Point mutations in a minibinder against a bacterial ParE-like toxin domain-containing protein

The target was a ParE-like toxin domain-containing protein from bacteria, with the sequence: MICGQAGVAIYKASHTFWACYRKLPRNIQQLADKKFELLKQNPRHPSLRLKKTGSHWAARINRDYRALAIEDGDMLIWVWIGKHDEYTRRLG

The starting minibinder had the sequence: SRRYFRKLVRLLRRIYRAVIEKGLSPSDVRQIENLIREAVEAARRALRTGSERDWEELEDVILDIIDFLWMNGMDERLEYELEAMIER

Computed backbone of the complex, before any changes:
């Protein structure tokens, strides 16, 4: 169970995630906040496109931005957020 | 296929009617009108070329429409129906 079914925090964000987050435009930070609240409420909501690719989980912020997480037990640790172009290079 | 295109257009029309009935602002209406136009154009292109890049563009537009519906508190059923159009 990766999502907050048990009432435990579903995700944590690493300091490296927050370093990436602080570089984002403010409107993207606000959108990311809304998307992470949606993730807590309904991790299967279509706008998240939450899916596992190899050793990572990815979520969609919007057309241009993605977030990446790794599994740690029943929890996701968000480790990066940034532009889709960089996401493609990090996976490819 | 022509069947996929007709199904998508029908769903987009239902979405437009729902937005009008919801009474969203003129700027929100213009936004969804632009997204719908973009989706139809992307669908025509993807069906014509068959390329993965064109299908990915259609997917991005459909996801932008899903985001619009979610942010404006529209019926979640429409969001799931749109998702079904891009899942294979």
């Amino acid at each position: 169970m990766i999502c907050g079914q048990a009432g435990v925090a579903i995700y944590k964000a690493s300091h490296t995630f927050w370093a990436c987050y602080r570089k984002l435009p403010r409107n993207i930070q606000q959108l990311a906040d809304k998307k992470f609240e949606l993730l807590k409420q309904n991790p299967r909501h279509p706008s998240l496109r939450l899916k596992k690719t190899g050793s990572h989980w990815a979520a969609r912020i919007n057309r241009d931005y993605r977030a990446l997480a790794i599994e740690d037990g029943d929890m996701l640790i968000w480790v990066w957020i940034g532009k889709h172009d960089e996401y493609t290079r990090r996976l490819g | 296929s022509r069947r996929y295109f007709r199904k998508l257009v029908r769903l987009l029309r239902r979405i437009y009617r729902a937005v009008i009935e919801k009474g969203l602002s003129p700027s929100d209406v213009r936004q969804i009108e632009n997204l719908i136009r973009e989706a139809v154009e992307a669908a025509r292109r993807a069906l014509r070329t068959g390329s993965e890049r064109d299908w990915e563009e259609l997917e991005d537009v459909i996801l932008d429409i899903i985001d619009f519906l979610w942010m404006n508190g529209m019926d979640e059923r429409l969001e799931y129906e749109l998702e079904a159009m891009i899942e294979r």

All structures and changes in binding described here were predicted by computation, and none was observed experimentally.

The first design changed E to L at position 79, in binder helix 4, and the modelled interaction became stronger. E79 had formed a hydrogen bond with target H45, whereas the leucine only grazed H45 and P46. Binder E76 lost its hydrogen bond to target N42, but binder M71 and I86 came to rest against target K34 and R49, respectively. The gain may have come from this added packing, or from having an uncharged side chain near the histidine and proline rings. This design became the parent sequence.

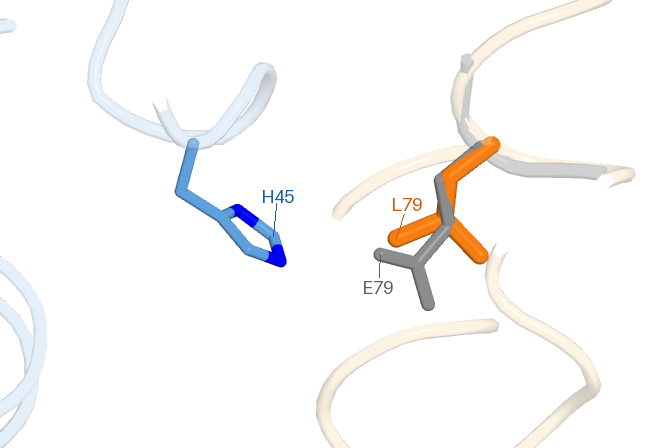
E to L at binder position 79 beside target H45, with the old side chain in gray, the new one in orange and target residues in blue, as in all close-ups. Only one of the repeated predictions is pictured each time, with dashes for its possible hydrogen bonds; the text goes by what most predictions agree on, which may be fewer bonds.

Mutating E to K at position 38 and E to Q at position 87 weakened the modelled interaction. E38, in helix 2, had formed a salt bridge with target R63, and E87, in a loop, with target R49. Both bridges disappeared, although binder E57 took up a pairing with R63. Binder M71 also left target K34. A less acidic binder plausibly suited these arginines less well, but the two effects could not be separated. Neither mutation was kept.

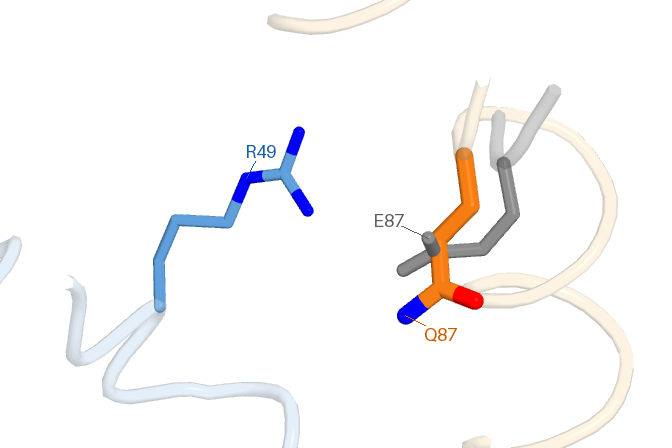
E to Q at binder position 87, shown with target R49.

With E to D at position 38 and I to V at position 86, the modelled interaction was much weaker, and the pair was discarded. The aspartate still paired with target R63, but the valine in helix 4 lost the contact with target R49. Binder I66 came away from target P46 and S47, and binder W70 from target K35, while new contacts formed with target R63 and L31. Shortening both side chains may have let the binder settle into a poorer position.

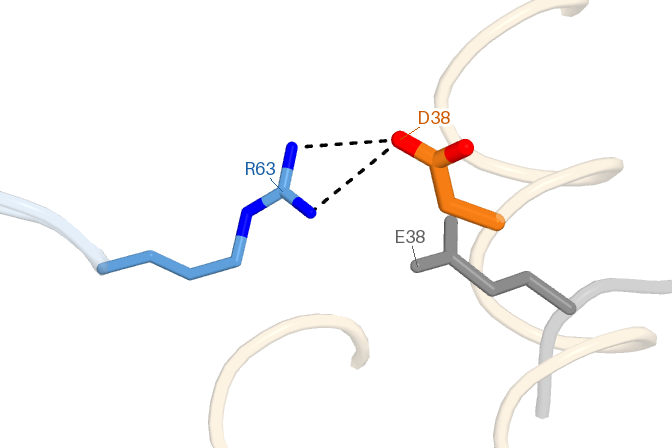
E to D at binder position 38, shown with target R63.

The next design combined Y to K at position 80 with E to L at position 83, and it weakened the modelled interaction greatly. Both original helix 4 residues had lain against target P46. The leucine still did, but the lysine found no lasting partner. Binder I66 lost target P46 and S47, and binder W70 lost target H45. Aromatic rings pack well against proline, so removal of the tyrosine was a plausible cause, though it was not tested alone. The parent sequence was retained.

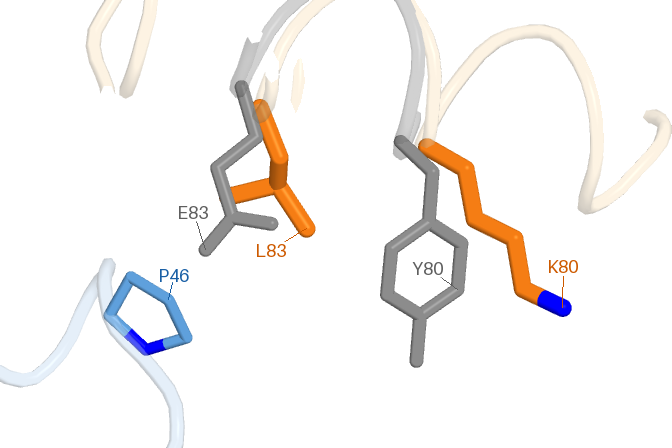
Y to K at binder position 80 and E to L at 83 near target P46, with the old binder laid onto the new pose.

A single mutation in helix 3, I to F at position 66, made the modelled interaction much weaker. The isoleucine had fitted against target P46 and S47, whereas the phenylalanine met H45. Contacts shifted along the helix: binder L63 moved from target R49 to S47, D67 lost its hydrogen bond to target S47, and W70 lost target H45. The ring was probably too bulky for this site, and it was not kept.

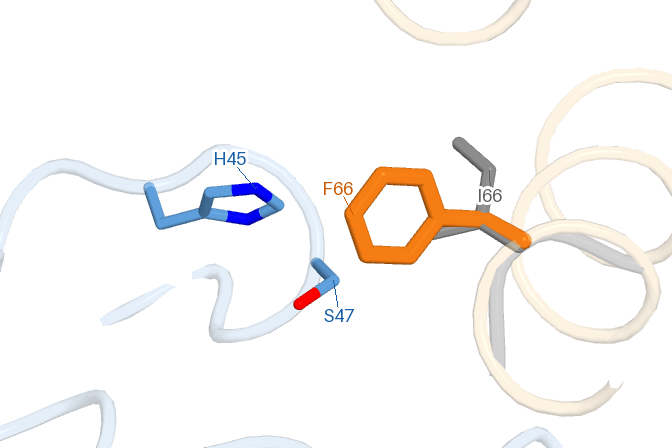
I to F at binder position 66 with target H45 and S47, the old binder laid onto the new pose.

Changing D to E at position 60 and L to M at position 63, both in helix 3, strengthened the modelled interaction. The glutamate gave up a backbone hydrogen bond to target R60, but kept the salt bridge with it and the contact with R63, and added a bridge to target R66. The methionine retained the leucine's contacts with target R49 and R60 and extended to S47. Binder L79 also settled against target P46. Longer, flexible side chains seemed to reach more of this arginine-rich surface, although neither could be credited alone. Both were carried forward in the new parent sequence.

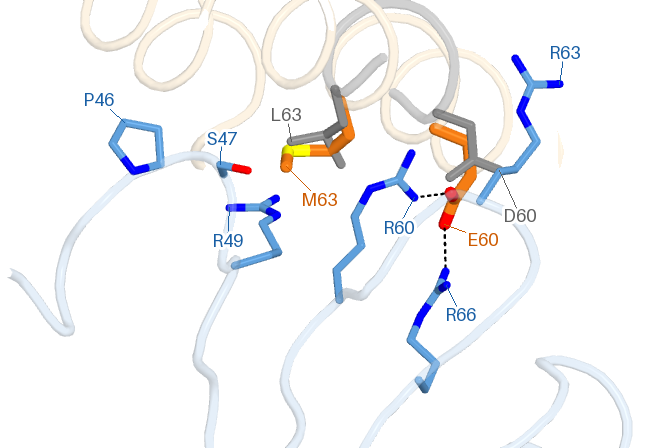
D to E at binder position 60 and L to M at 63, among target P46, S47, R49, R60, R63 and R66.

The modelled interaction became far weaker after mutation of E to M at position 59 and L to R at position 79. In the parent sequence, E59 of helix 3 had formed a salt bridge with target R49, and L79 had lain against target P46. The variant could not be placed reliably on the target, so its contacts were unknown. Removing an acid and adding a base may have been unfavorable against so positive a surface. Both mutations were dropped.

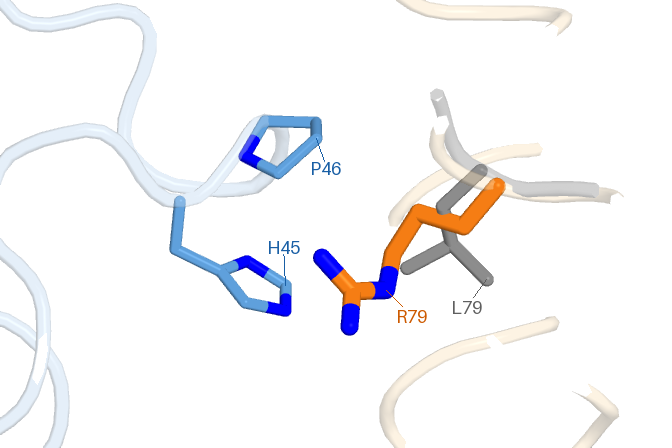
L to R at binder position 79 near target H45 and P46, with the variant laid onto the earlier design's pose.

Replacing E with S at position 41 left the modelled interaction essentially unchanged. Neither side chain at this helix 2 position made lasting contact with the target, which probably explained why the charge was dispensable. The parent sequence kept its glutamate.

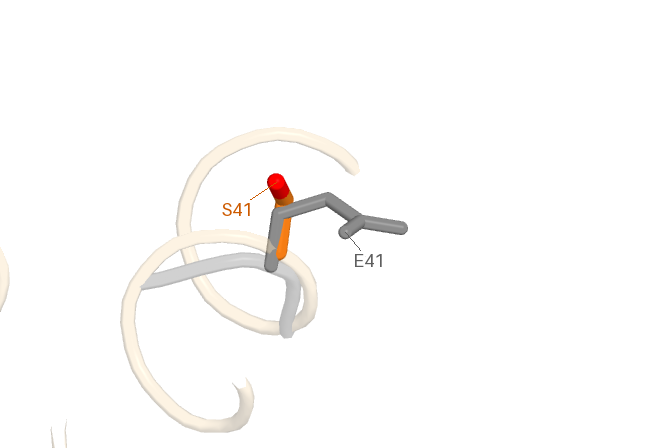
E to S at binder position 41, with no target residue close enough to be drawn.

K to R at position 7 had no appreciable effect on the modelled interaction. The mutation preserved a positive charge in helix 1, where neither residue engaged the target, and it was not adopted.

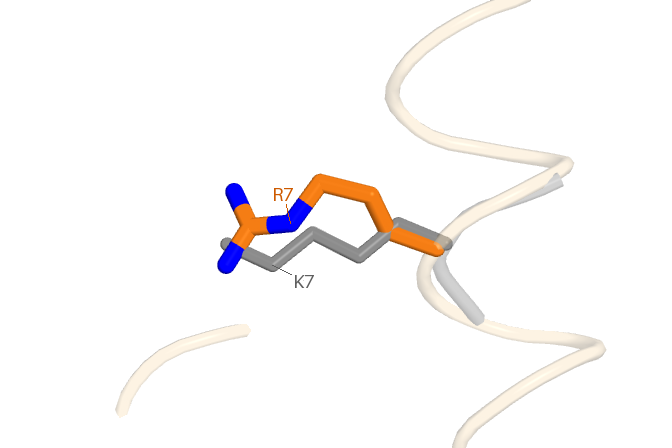
K to R at binder position 7, with no target residue near enough to show.

After mutation of I to M at position 86, the modelled interaction stayed about the same. Methionine lay against target R49 as isoleucine had, and binder E60 gained a backbone hydrogen bond to target R60. Either nonpolar side chain appeared adequate for contact with the arginine, and the isoleucine was retained.

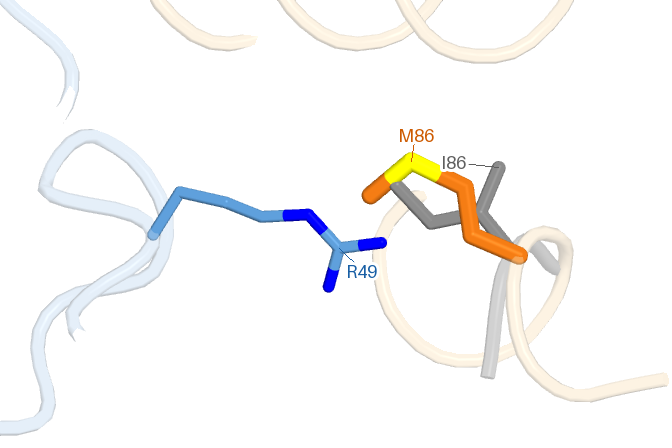
I to M at binder position 86, shown with target R49.

The design with V to F at position 61 gave a modelled interaction similar to that of the parent sequence. The valine in helix 3 had only brushed target R63, and the phenylalanine made fuller contact. However, R63 lost its salt bridge with binder E38 and its contact with binder E60. The gain and losses may have cancelled, and the mutation was set aside.

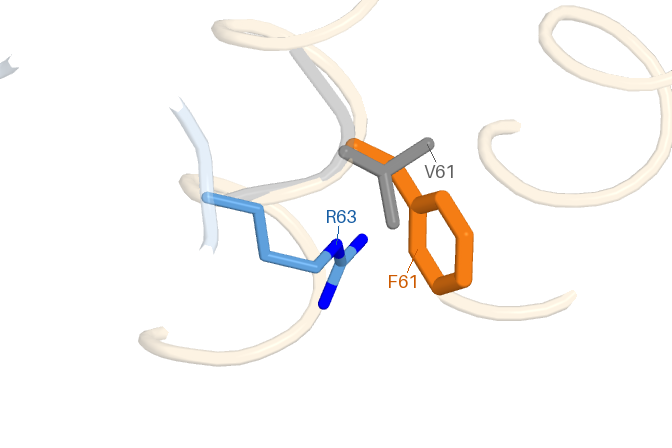
V to F at binder position 61, shown with target R63.

Pairing I to V at position 32 with V to F at position 61 made no real difference to the modelled interaction. Position 32, in helix 2, had no stable target contact with either residue. The phenylalanine again met target R63 at the expense of binder E38 and E60, and the parent sequence stood.

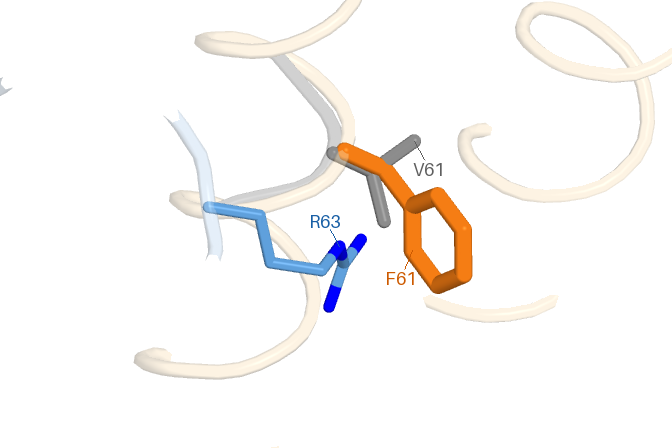
V to F at binder position 61 beside target R63, in the design also mutated at position 32.

When V to F at position 61 was combined with I to M at position 86, the modelled interaction held steady. The phenylalanine lay against target R63 and the methionine against target R49, while the salt bridge from binder E38 to R63 was again absent. Two individually neutral mutations thus remained neutral together, and neither was kept.

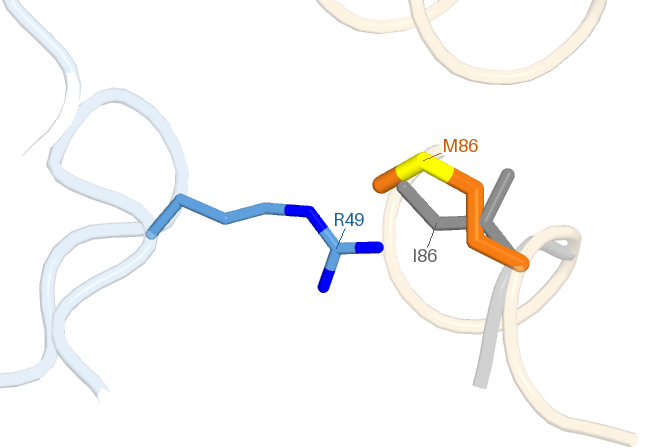
I to M at binder position 86 beside target R49, in the design also mutated at position 61.

Mutation of W to D at position 70 produced a weaker modelled interaction. The tryptophan in helix 3 had spread across target K34, K35, L38, H45 and S47. The aspartate formed a salt bridge with K34 and a hydrogen bond with H45, but left the others uncovered, and binder E76 lost its own hydrogen bond to H45. Even on this basic target, the new polar contacts apparently could not replace a broad aromatic surface. The tryptophan stayed.

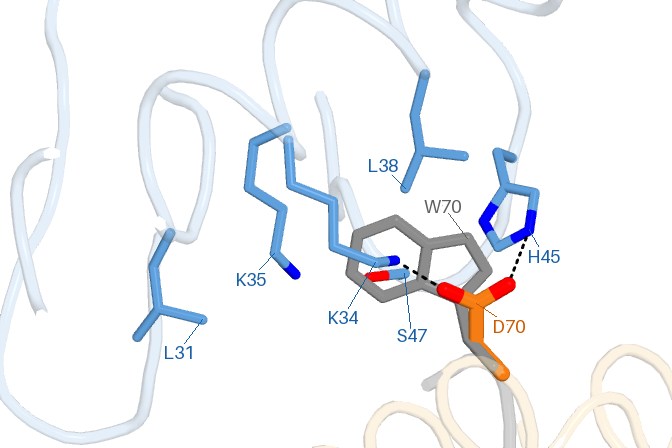
W to D at binder position 70, among target L31, K34, K35, L38, H45 and S47.

With M to F at position 63, the modelled interaction was little changed. The ring kept the contacts with target R49 and R60 but not S47, while binder E60 gained a salt bridge to R49 and a backbone hydrogen bond to R60. This position seemed to accommodate a ring more readily than position 66 had. The methionine was retained.

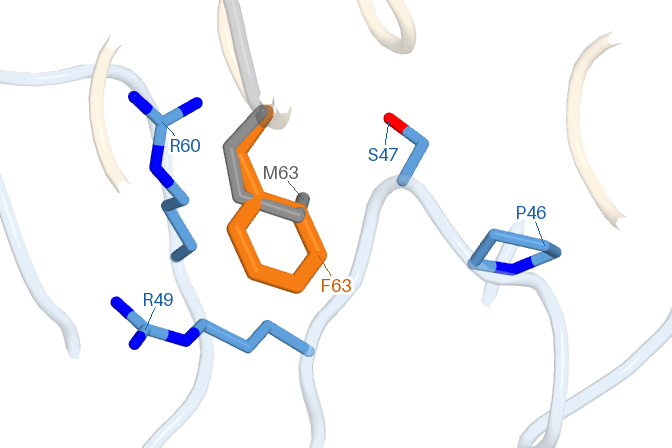
M to F at binder position 63, shown with target P46, S47, R49 and R60.

A charge reversal, E to K at position 87, neither strengthened nor weakened the modelled interaction appreciably. It replaced the salt bridge to target R49 with a positive charge close to that arginine. The contacts did not explain this tolerance, though a bridge from a loop at the binder's end may have contributed little. The mutation was not carried forward.

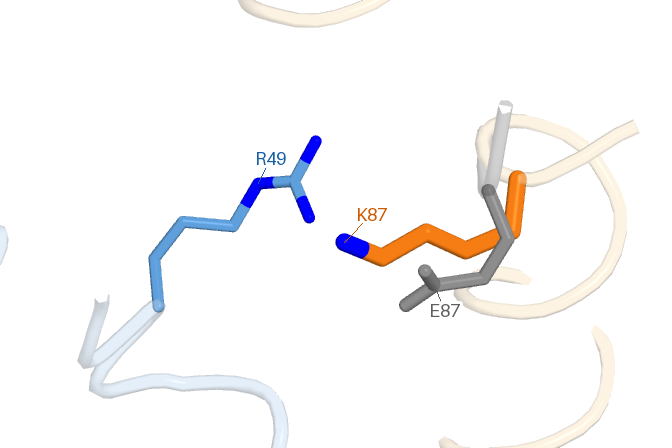
E to K at binder position 87, shown with target R49.

Substituting A for E at position 57 left the modelled interaction much as it was. The glutamate in helix 3 had made only marginal contact with target R63, and the alanine made no lasting contact, so presumably little was lost. The parent sequence was unchanged.

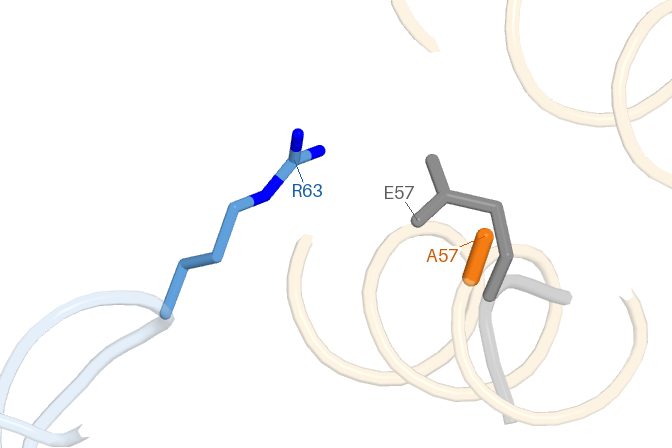
E to A at binder position 57, shown with target R63.

Changing E to F at position 76 weakened the modelled interaction. The glutamate in helix 4 had formed a hydrogen bond with target H45. The phenylalanine instead rested against H45 and P46, and binder Y80 lost its hydrogen bond to target N42. The added packing apparently did not make up for these polar contacts, and the mutation was discarded.

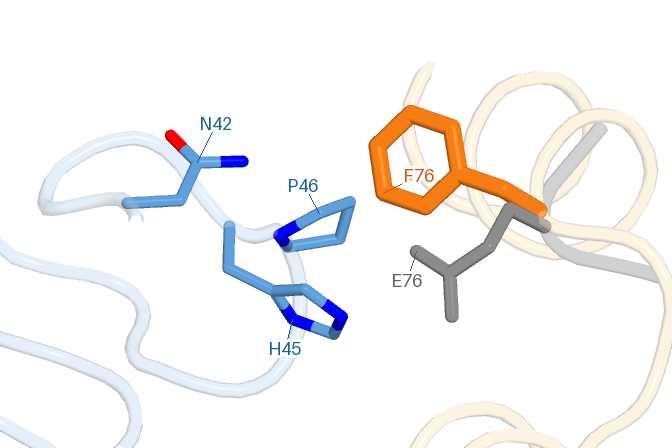
E to F at binder position 76, shown with target N42, H45 and P46.

The best design overall carried E to L at position 79, D to E at position 60 and L to M at position 63. Its modelled interaction was much stronger than that of the starting minibinder, and its interface was predicted with confidence. Its sequence was: SRRYFRKLVRLLRRIYRAVIEKGLSPSDVRQIENLIREAVEAARRALRTGSERDWEELEEVIMDIIDFLWMNGMDERLLYELEAMIER

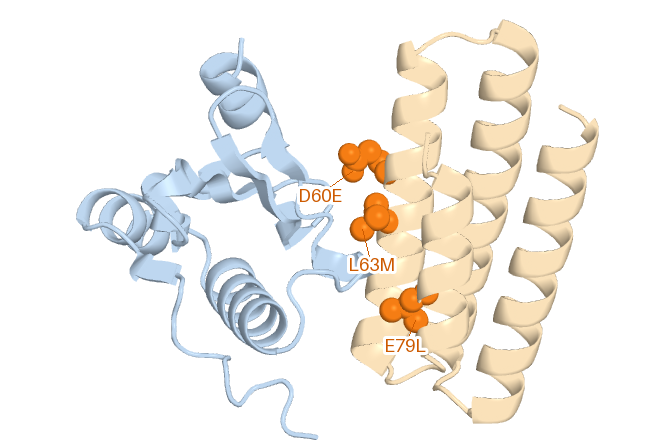
The final complex, with the target in pale blue, the binder in pale orange and the side chains that differ from the start as orange spheres.

Taken together, the predictions favored a binder that used helices 3 and 4 to surround target H45, P46 and S47 with well-fitted, largely nonpolar side chains. They preferred tryptophan to aspartate at binder position 70, isoleucine to phenylalanine at 66, and leucine to glutamate at 79. Y80 also lay against target P46, although its importance was inferred only from a double mutation. Position 76 did better with a hydrogen-bonding glutamate than with a ring. Position 63 accepted methionine or phenylalanine, and position 86 isoleucine or methionine.

Beside this patch, the favored design met the target's basic residues with acids: binder E59 paired with R49, E60 with R60 and R66, D64 with R60 and R63, and D67 with K35 and R60. Not every bridge was needed, since those from binder E38 and E87 could each be lost with little predicted change, and the mutations tried at positions 7, 32, 41, 57 and 61 offered no gain. The predictions argued against a bulky ring at 66, a small charged residue at 70 and an aromatic at 76. Less certainly, because these came in pairs, they disfavored shortening residues 38 and 86 together and introducing positive charge at 38, 79 or 80.